# Side-chain swaps in a minibinder against a Haladaptatus DUF7344 protein

The starting design is a helical, 90-residue minibinder that lays its third helix against a DUF7344 domain-containing protein from an unclassified Haladaptatus.

Target sequence: MSSDFTGVPGANSKNDDVHSDDLDAMMAVLADYRRRYVLYHLRNCETPVEREELADRIIDWDDRTTEHDKPDVLTELHHKHIPKLEEAGIIERDGERVLLDESDVPITSYLDLIRELEPSTSF

Starting binder: SEEEEAELEEAKERLIAALREVFADNPEALERALRLFRRAKSPRGYALVLVAGVAVATRHKDDEEIDELFDRYGFREMARAFYRLYRRQQ

Predicted starting complex, target first:
Amino acid sequence: MSSDFTGVPGANSKNDDVHSDDLDAMMAVLADYRRRYVLYHLRNCETPVEREELADRIIDWDDRTTEHDKPDVLTELHHKHIPKLEEAGIIERDGERVLLDESDVPITSYLDLIRELEPSTSF
Amino acid sequence: SEEEEAELEEAKERLIAALREVFADNPEALERALRLFRRAKSPRGYALVLVAGVAVATRHKDDEEIDELFDRYGFREMARAFYRLYRRQQ
């Protein structure tokens, strides 16, 4: 039985069959809006992307930060956000740059749904 | 089965109740979330509504606040319920 959101037949054609831990982990990772901003930017630009560019996007999109906060934003990116995204298998590192890794997780579908519910902002 | 149908309905009821509470002060966000919920037709669809609703409801919260919301509304339990039902339908 299929639905409007899932139409996968019983064939073994995709690698998204085992996802209980993925849903739990994905909720926790995507709950932080700054991590979502990172992913929105990575989806919309040429990758790999420098961490400083990601910090700039967080500052641009987060109405609670300014350029004076950039060192703290970079620290959080380096020590918290990038590691959590990497542990979830959503991004890869390329030296000091990062890029999306969608091989194991269909992050685009989750981001599309989340964007429908976000406040009206440019992503 | 009757047990699966009851489990699904219970998870759906918990999800819609949680959406109404977390978006109580934001009727536009609530209406968007309820519209998405009404369009879902599978356990995976409801799980995706849950992921999206949680992500938006936790905006501007730190990790501790997010963990408290997860505990308060049982988001992890809801996700596991929807995933179990999704697996059985494969």

Helix 3 covers a hydrophobic surface formed by target M27, Y110, L113, I114 and L117. Helix 2 and the following loop meet the target's N-terminal tail around F5, while helices 4 and 5 follow the target from V18 to D32.

All structures here are computed, and every verdict on binding comes from a prediction about the interface, never a measurement. Each mutant is built on the best design so far, the template. Residues belong to the binder unless marked as the target's.

## V51I and H60G

V51 in helix 3 rests on target M27, while loop residue H60 touches target Y33 and hydrogen-bonds to target R64. The modelled interface holds level, and the template stays. Isoleucine keeps the methionine contact, whereas glycine nearly loses the histidine's partners. Opposing effects could be cancelling.

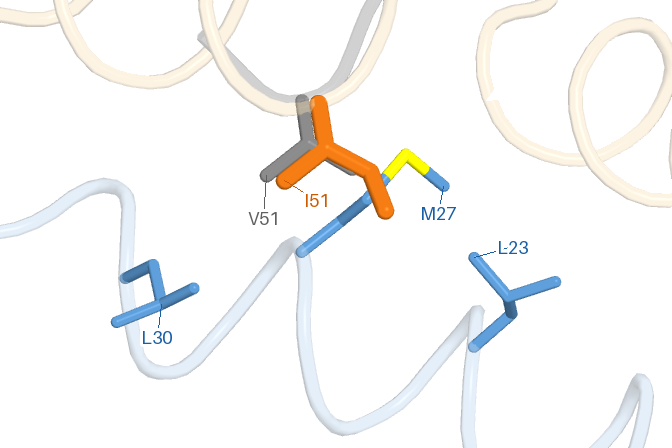
V51I near target L23, M27 and L30, with the old side chain gray, the new one orange and target residues blue. Only one of the repeated predictions is pictured each time, with dashes for its possible hydrogen bonds; the text follows the consensus of the predictions, so the two can differ.

## R87K

R87 in helix 5 has no lasting target contact. By the model, the mutant is no more likely to bind. Lysine finds no partner either, probably explaining the indifference.

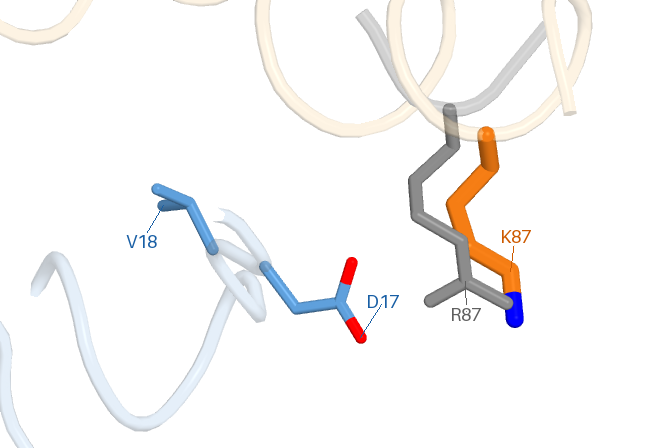
R87K beside target D17 and V18.

## K41R and Y83V

Loop residue K41 meets target S3 and D4; Y83 in helix 5 covers target V18, H19, S20 and L23. Predicted stability is essentially unchanged, so neither swap is kept. R41 hydrogen-bonds to the tail's backbone, perhaps offsetting the smaller reach of V83, which touches only target S20 and L23.

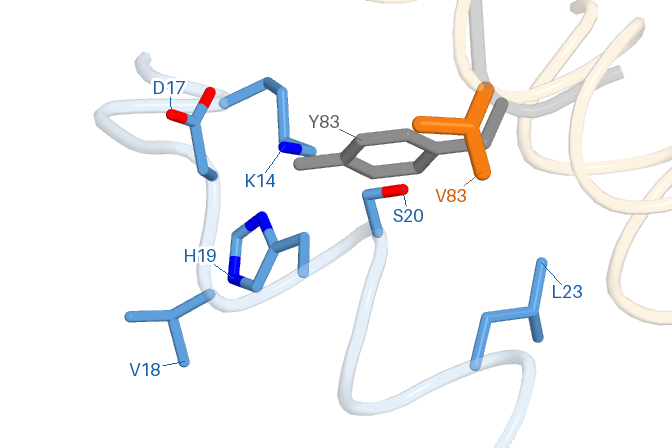
Y83V with target V18, H19, S20 and L23.

## R44L

R44 in helix 3 forms a salt bridge with target D16. Leucine is predicted to destabilize the complex. It settles against target G7 and V8, apparently a poor exchange for charge pairing with this acidic tail.

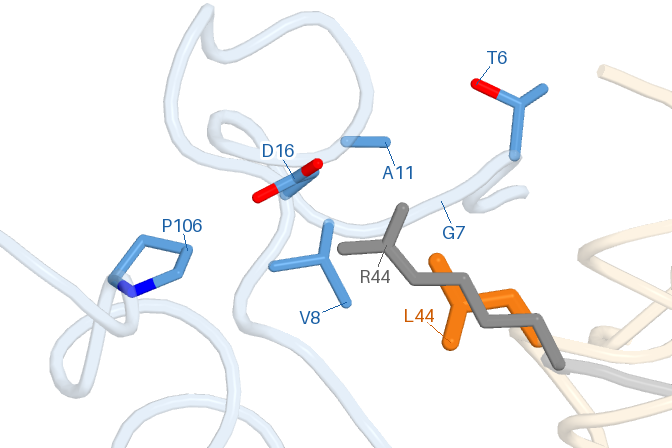
R44L among target G7, V8 and D16.

## A52W and R87N

A52 in helix 3 sits against target L113 and I114, while R87 lacks a steady partner. This mutant is far less likely to bind, by the model, and cannot be placed reliably on the target. I suspect tryptophan overfills the alanine's space, though the swaps are not separated.

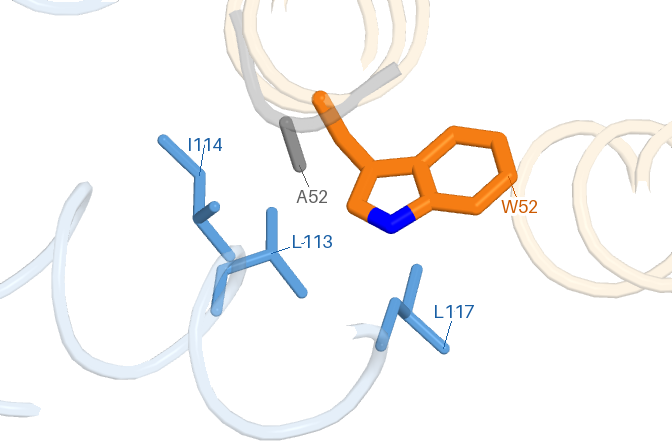
A52W with target L113, I114 and L117.

## F75L and Q90L

F75 in helix 5 only grazes target M27, and terminal Q90 makes no regular contact. The modelled interface deteriorates. The leucines engage the target just as little, so the contacts leave this unexplained.

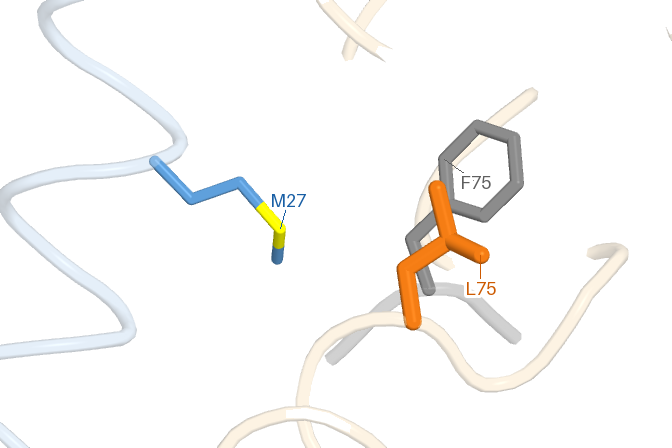
F75L near target M27.

## R44Q and A47L

In helix 3, R44 pairs with target D16 and A47 scarcely reaches target L23. The swaps are expected to make little difference and are not retained. Q44 hydrogen-bonds to the backbone of target F5 and G7, and L47 leans on target L23. Either might compensate for the missing salt bridge.

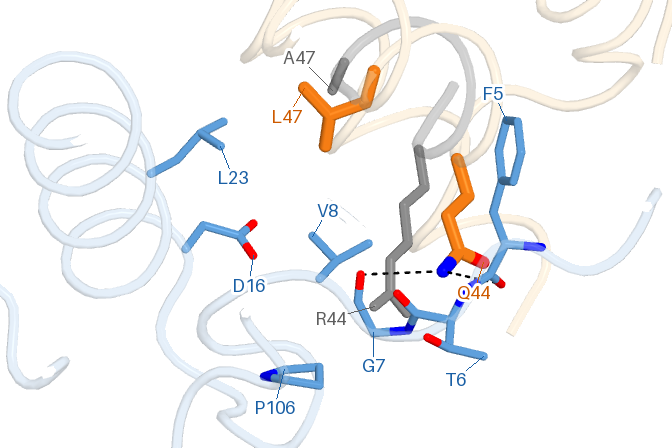
R44Q and A47L with target F5, G7, D16 and L23.

## L50F and D63N

L50 in helix 3 contacts target M27; D63 in helix 4 lies near the similarly charged target D32. Together the swaps are expected to hurt badly. F50 loses the methionine, N63 just brushes target R35, and A55 loses its packing against target R36 and I114. The larger ring may unseat helix 3, but removing the aspartate could also matter.

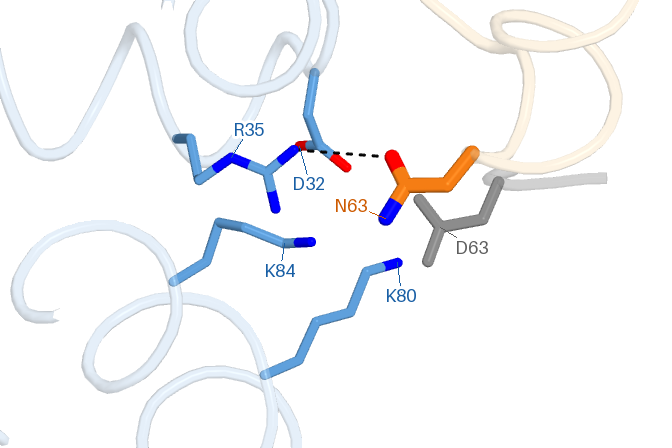
D63N amid target D32, R35, K80 and K84.

## L48K

L48 in helix 3 lies against target Y110 and L113. Lysine is predicted to stabilize the complex, and this mutant becomes the template. K48 retains those contacts and adds target F5, salt bridges to target D4 and D16, and hydrogen bonds to target S109 and the backbone of target A11. Its hydrocarbon stem seems to do leucine's job while its charged tip gathers the acidic tail.

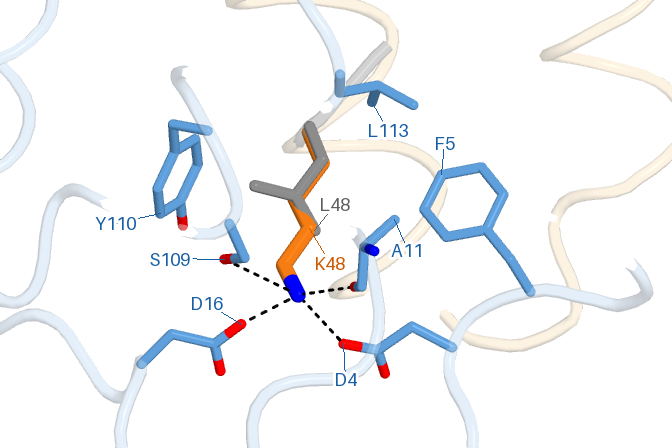
L48K surrounded by target D4, F5, D16, Y110 and L113.

## A33T and V51I

A33 in helix 2 skims target L117, and V51 now touches target M27 and Y110. The modelled interface improves, so both swaps join the template. T33 fits against target L117, I51 keeps valine's partners, and L36 and R39 gain contacts with the tail. Slightly larger side chains may fill the interface better, though neither can take sole credit.

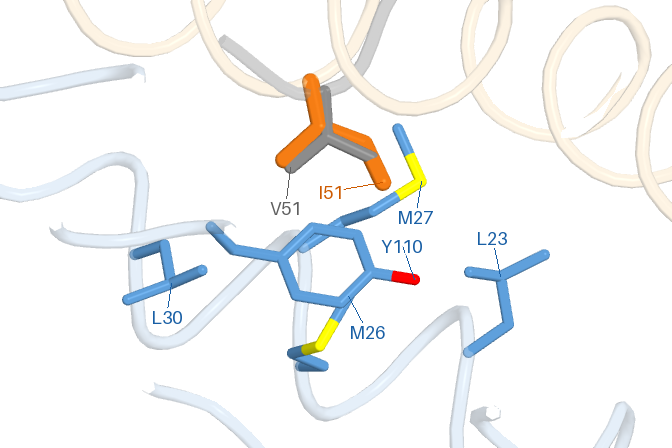
V51I with target L23, M26, M27, L30 and Y110.

## R32V and S42K

R32 in helix 2 hydrogen-bonds to the backbone of target L117, and loop residue S42 to target D4. The model makes this pair less likely to bind. V32 still touches target L117 and K42 meets target S2, but both hydrogen bonds disappear, as does T33's contact. Any of these losses could contribute.

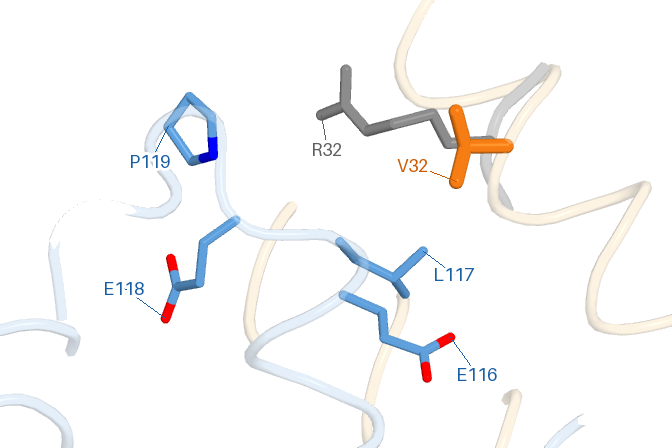
R32V beside target E116, L117, E118 and P119.

## H60R and D63F

H60 rests against target Y33 and R64, and in this template D63 forms salt bridges with target R35 and K84. The prediction is a less stable complex. R60 hardly reaches target A31, and F63 lies on target D24 and A28. Losing the charge pairs is a plausible cause, alongside the lost histidine contacts.

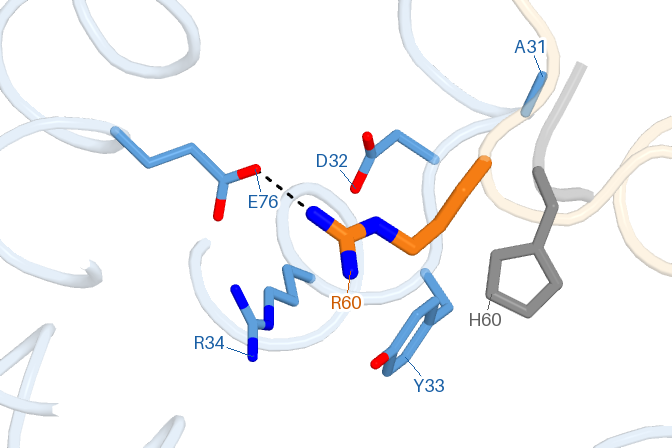
H60R near target A31, D32 and Y33, with the old binder laid onto the new pose.

## K41F

K41 runs along target F5 and T6, its backbone hydrogen-bonded to that of target D4. Phenylalanine is expected neither to help nor to hurt, and lysine stays. F41 spreads over target S3 through T6 and preserves the backbone bond, which may matter more here than side-chain identity.

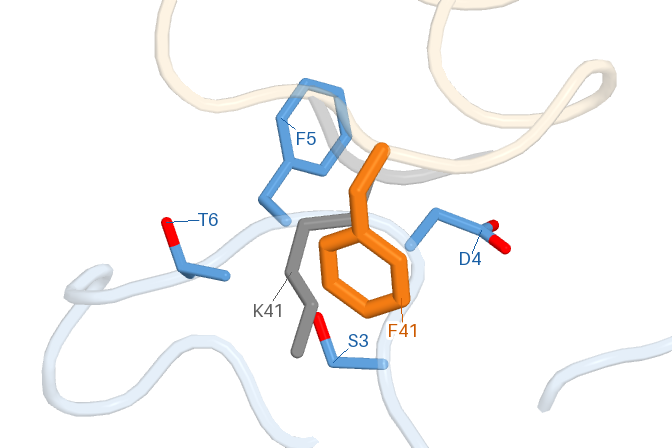
K41F along target S3, D4, F5 and T6.

## A79F

A79 in helix 5 nestles against target L23 and M27. With phenylalanine, the modelled interface deteriorates sharply. The ring touches the same residues, but Y83 loses its hydrogen bond to target Y110, and R39 and K41 lose tail contacts. The added bulk probably shifts the binder's seating.

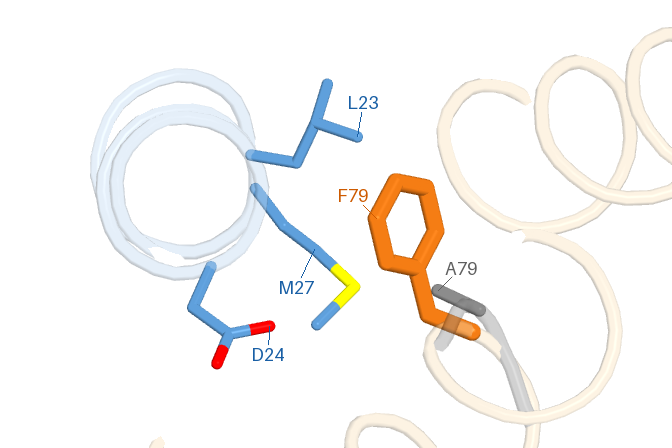
A79F against target L23, D24 and M27.

## R32F

R32 donates a hydrogen bond to the backbone of target L117. Predicted binding stays about the same, leaving the template in place. F32 lies across target E116 and L117, suggesting that a broad nonpolar contact can replace that bond.

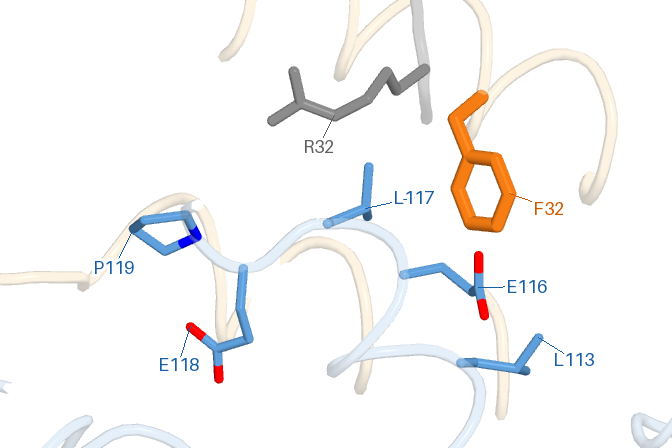
R32F with target L113, E116 and L117.

## K48N

K48 links target D4 and D16 while lying against target F5, Y110 and L113. Asparagine is predicted to destabilize the complex severely. Only the contact with target Y110 survives. Short and neutral, asparagine seemingly supplies neither leucine's nonpolar surface nor lysine's reach and charge.

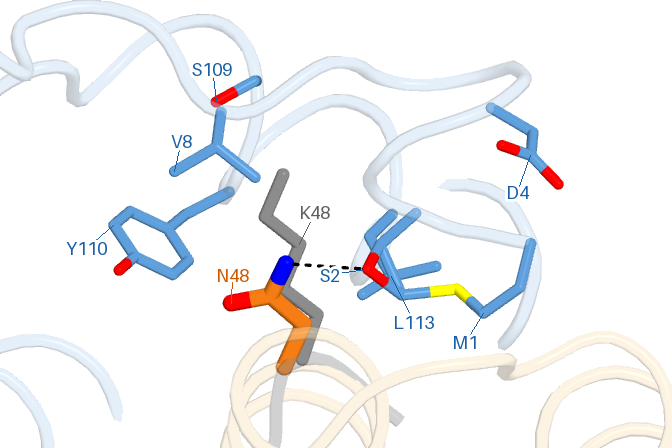
K48N with target D4, S109, Y110 and L113.

## Y83W

Y83 touches target V18 and L23 and hydrogen-bonds to target Y110. The mutant is about as likely to bind, by the model, so tyrosine remains. W83 adds target D17 and S20 and bonds instead to the backbone of target V18, apparently an even trade.

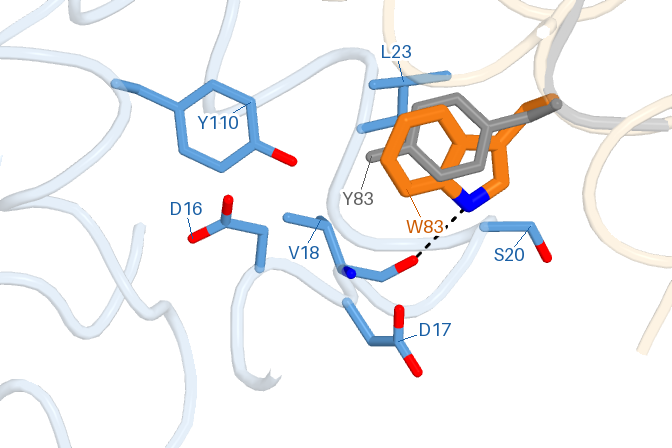
Y83W among target D17, V18, S20, L23 and Y110.

## T58A

T58, at the end of helix 3, hydrogen-bonds to the backbone of target A31. Trimming it is expected to help, and the swap is kept. A58 makes only glancing contact there, but I66 gains target D32 and F70 gains target A28. The smaller residue may let helix 4 settle closer, outweighing the lost bond.

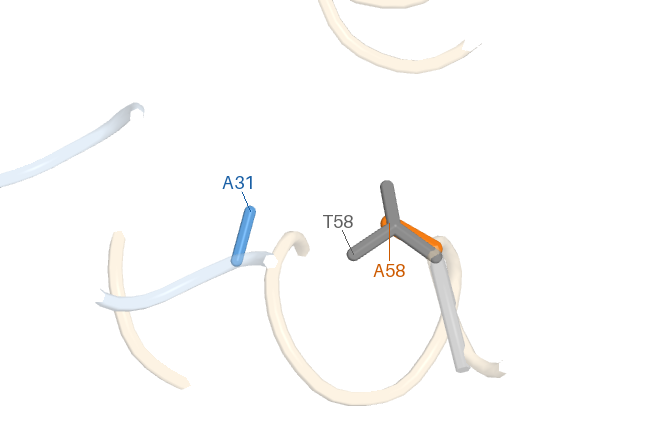
T58A beside target A31.

## What this target wants

The best design carries A33T, L48K, V51I and T58A. By the model, it is far more likely to bind than the start, and its interface is confidently predicted.

Final binder: SEEEEAELEEAKERLIAALREVFADNPEALERTLRLFRRAKSPRGYAKVLIAGVAVAARHKDDEEIDELFDRYGFREMARAFYRLYRRQQ

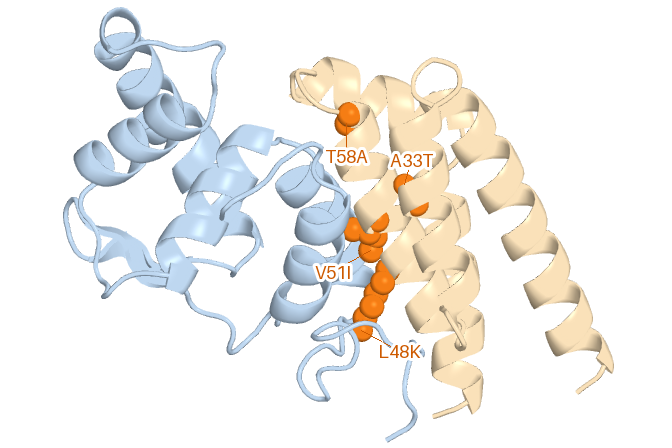
The final complex, with the target pale blue, the binder pale orange and the changed side chains as orange spheres.

The predictions favor a hydrophobic centre on helix 3, with I51, A52 and V56 covering target M27, Y110, L113, I114 and L117. The clearest preference is lysine at 48, long enough to cross that surface and pair with target D4 and D16. Nearby, position 44 appears to want a positive or hydrogen-bonding side chain. Threonine at 33 and isoleucine at 51 are favored together, as is alanine at 58. Positions 32, 41 and 83 accept the aromatic swaps without predicted gain.

The predictions argue against leucine at 44, asparagine at 48 and bulk at 79. Evidence from paired swaps, which is less certain, also favors avoiding large rings at 50 and 52 and keeping S42, F75 and the aspartate at 63 that faces target R35 and K84.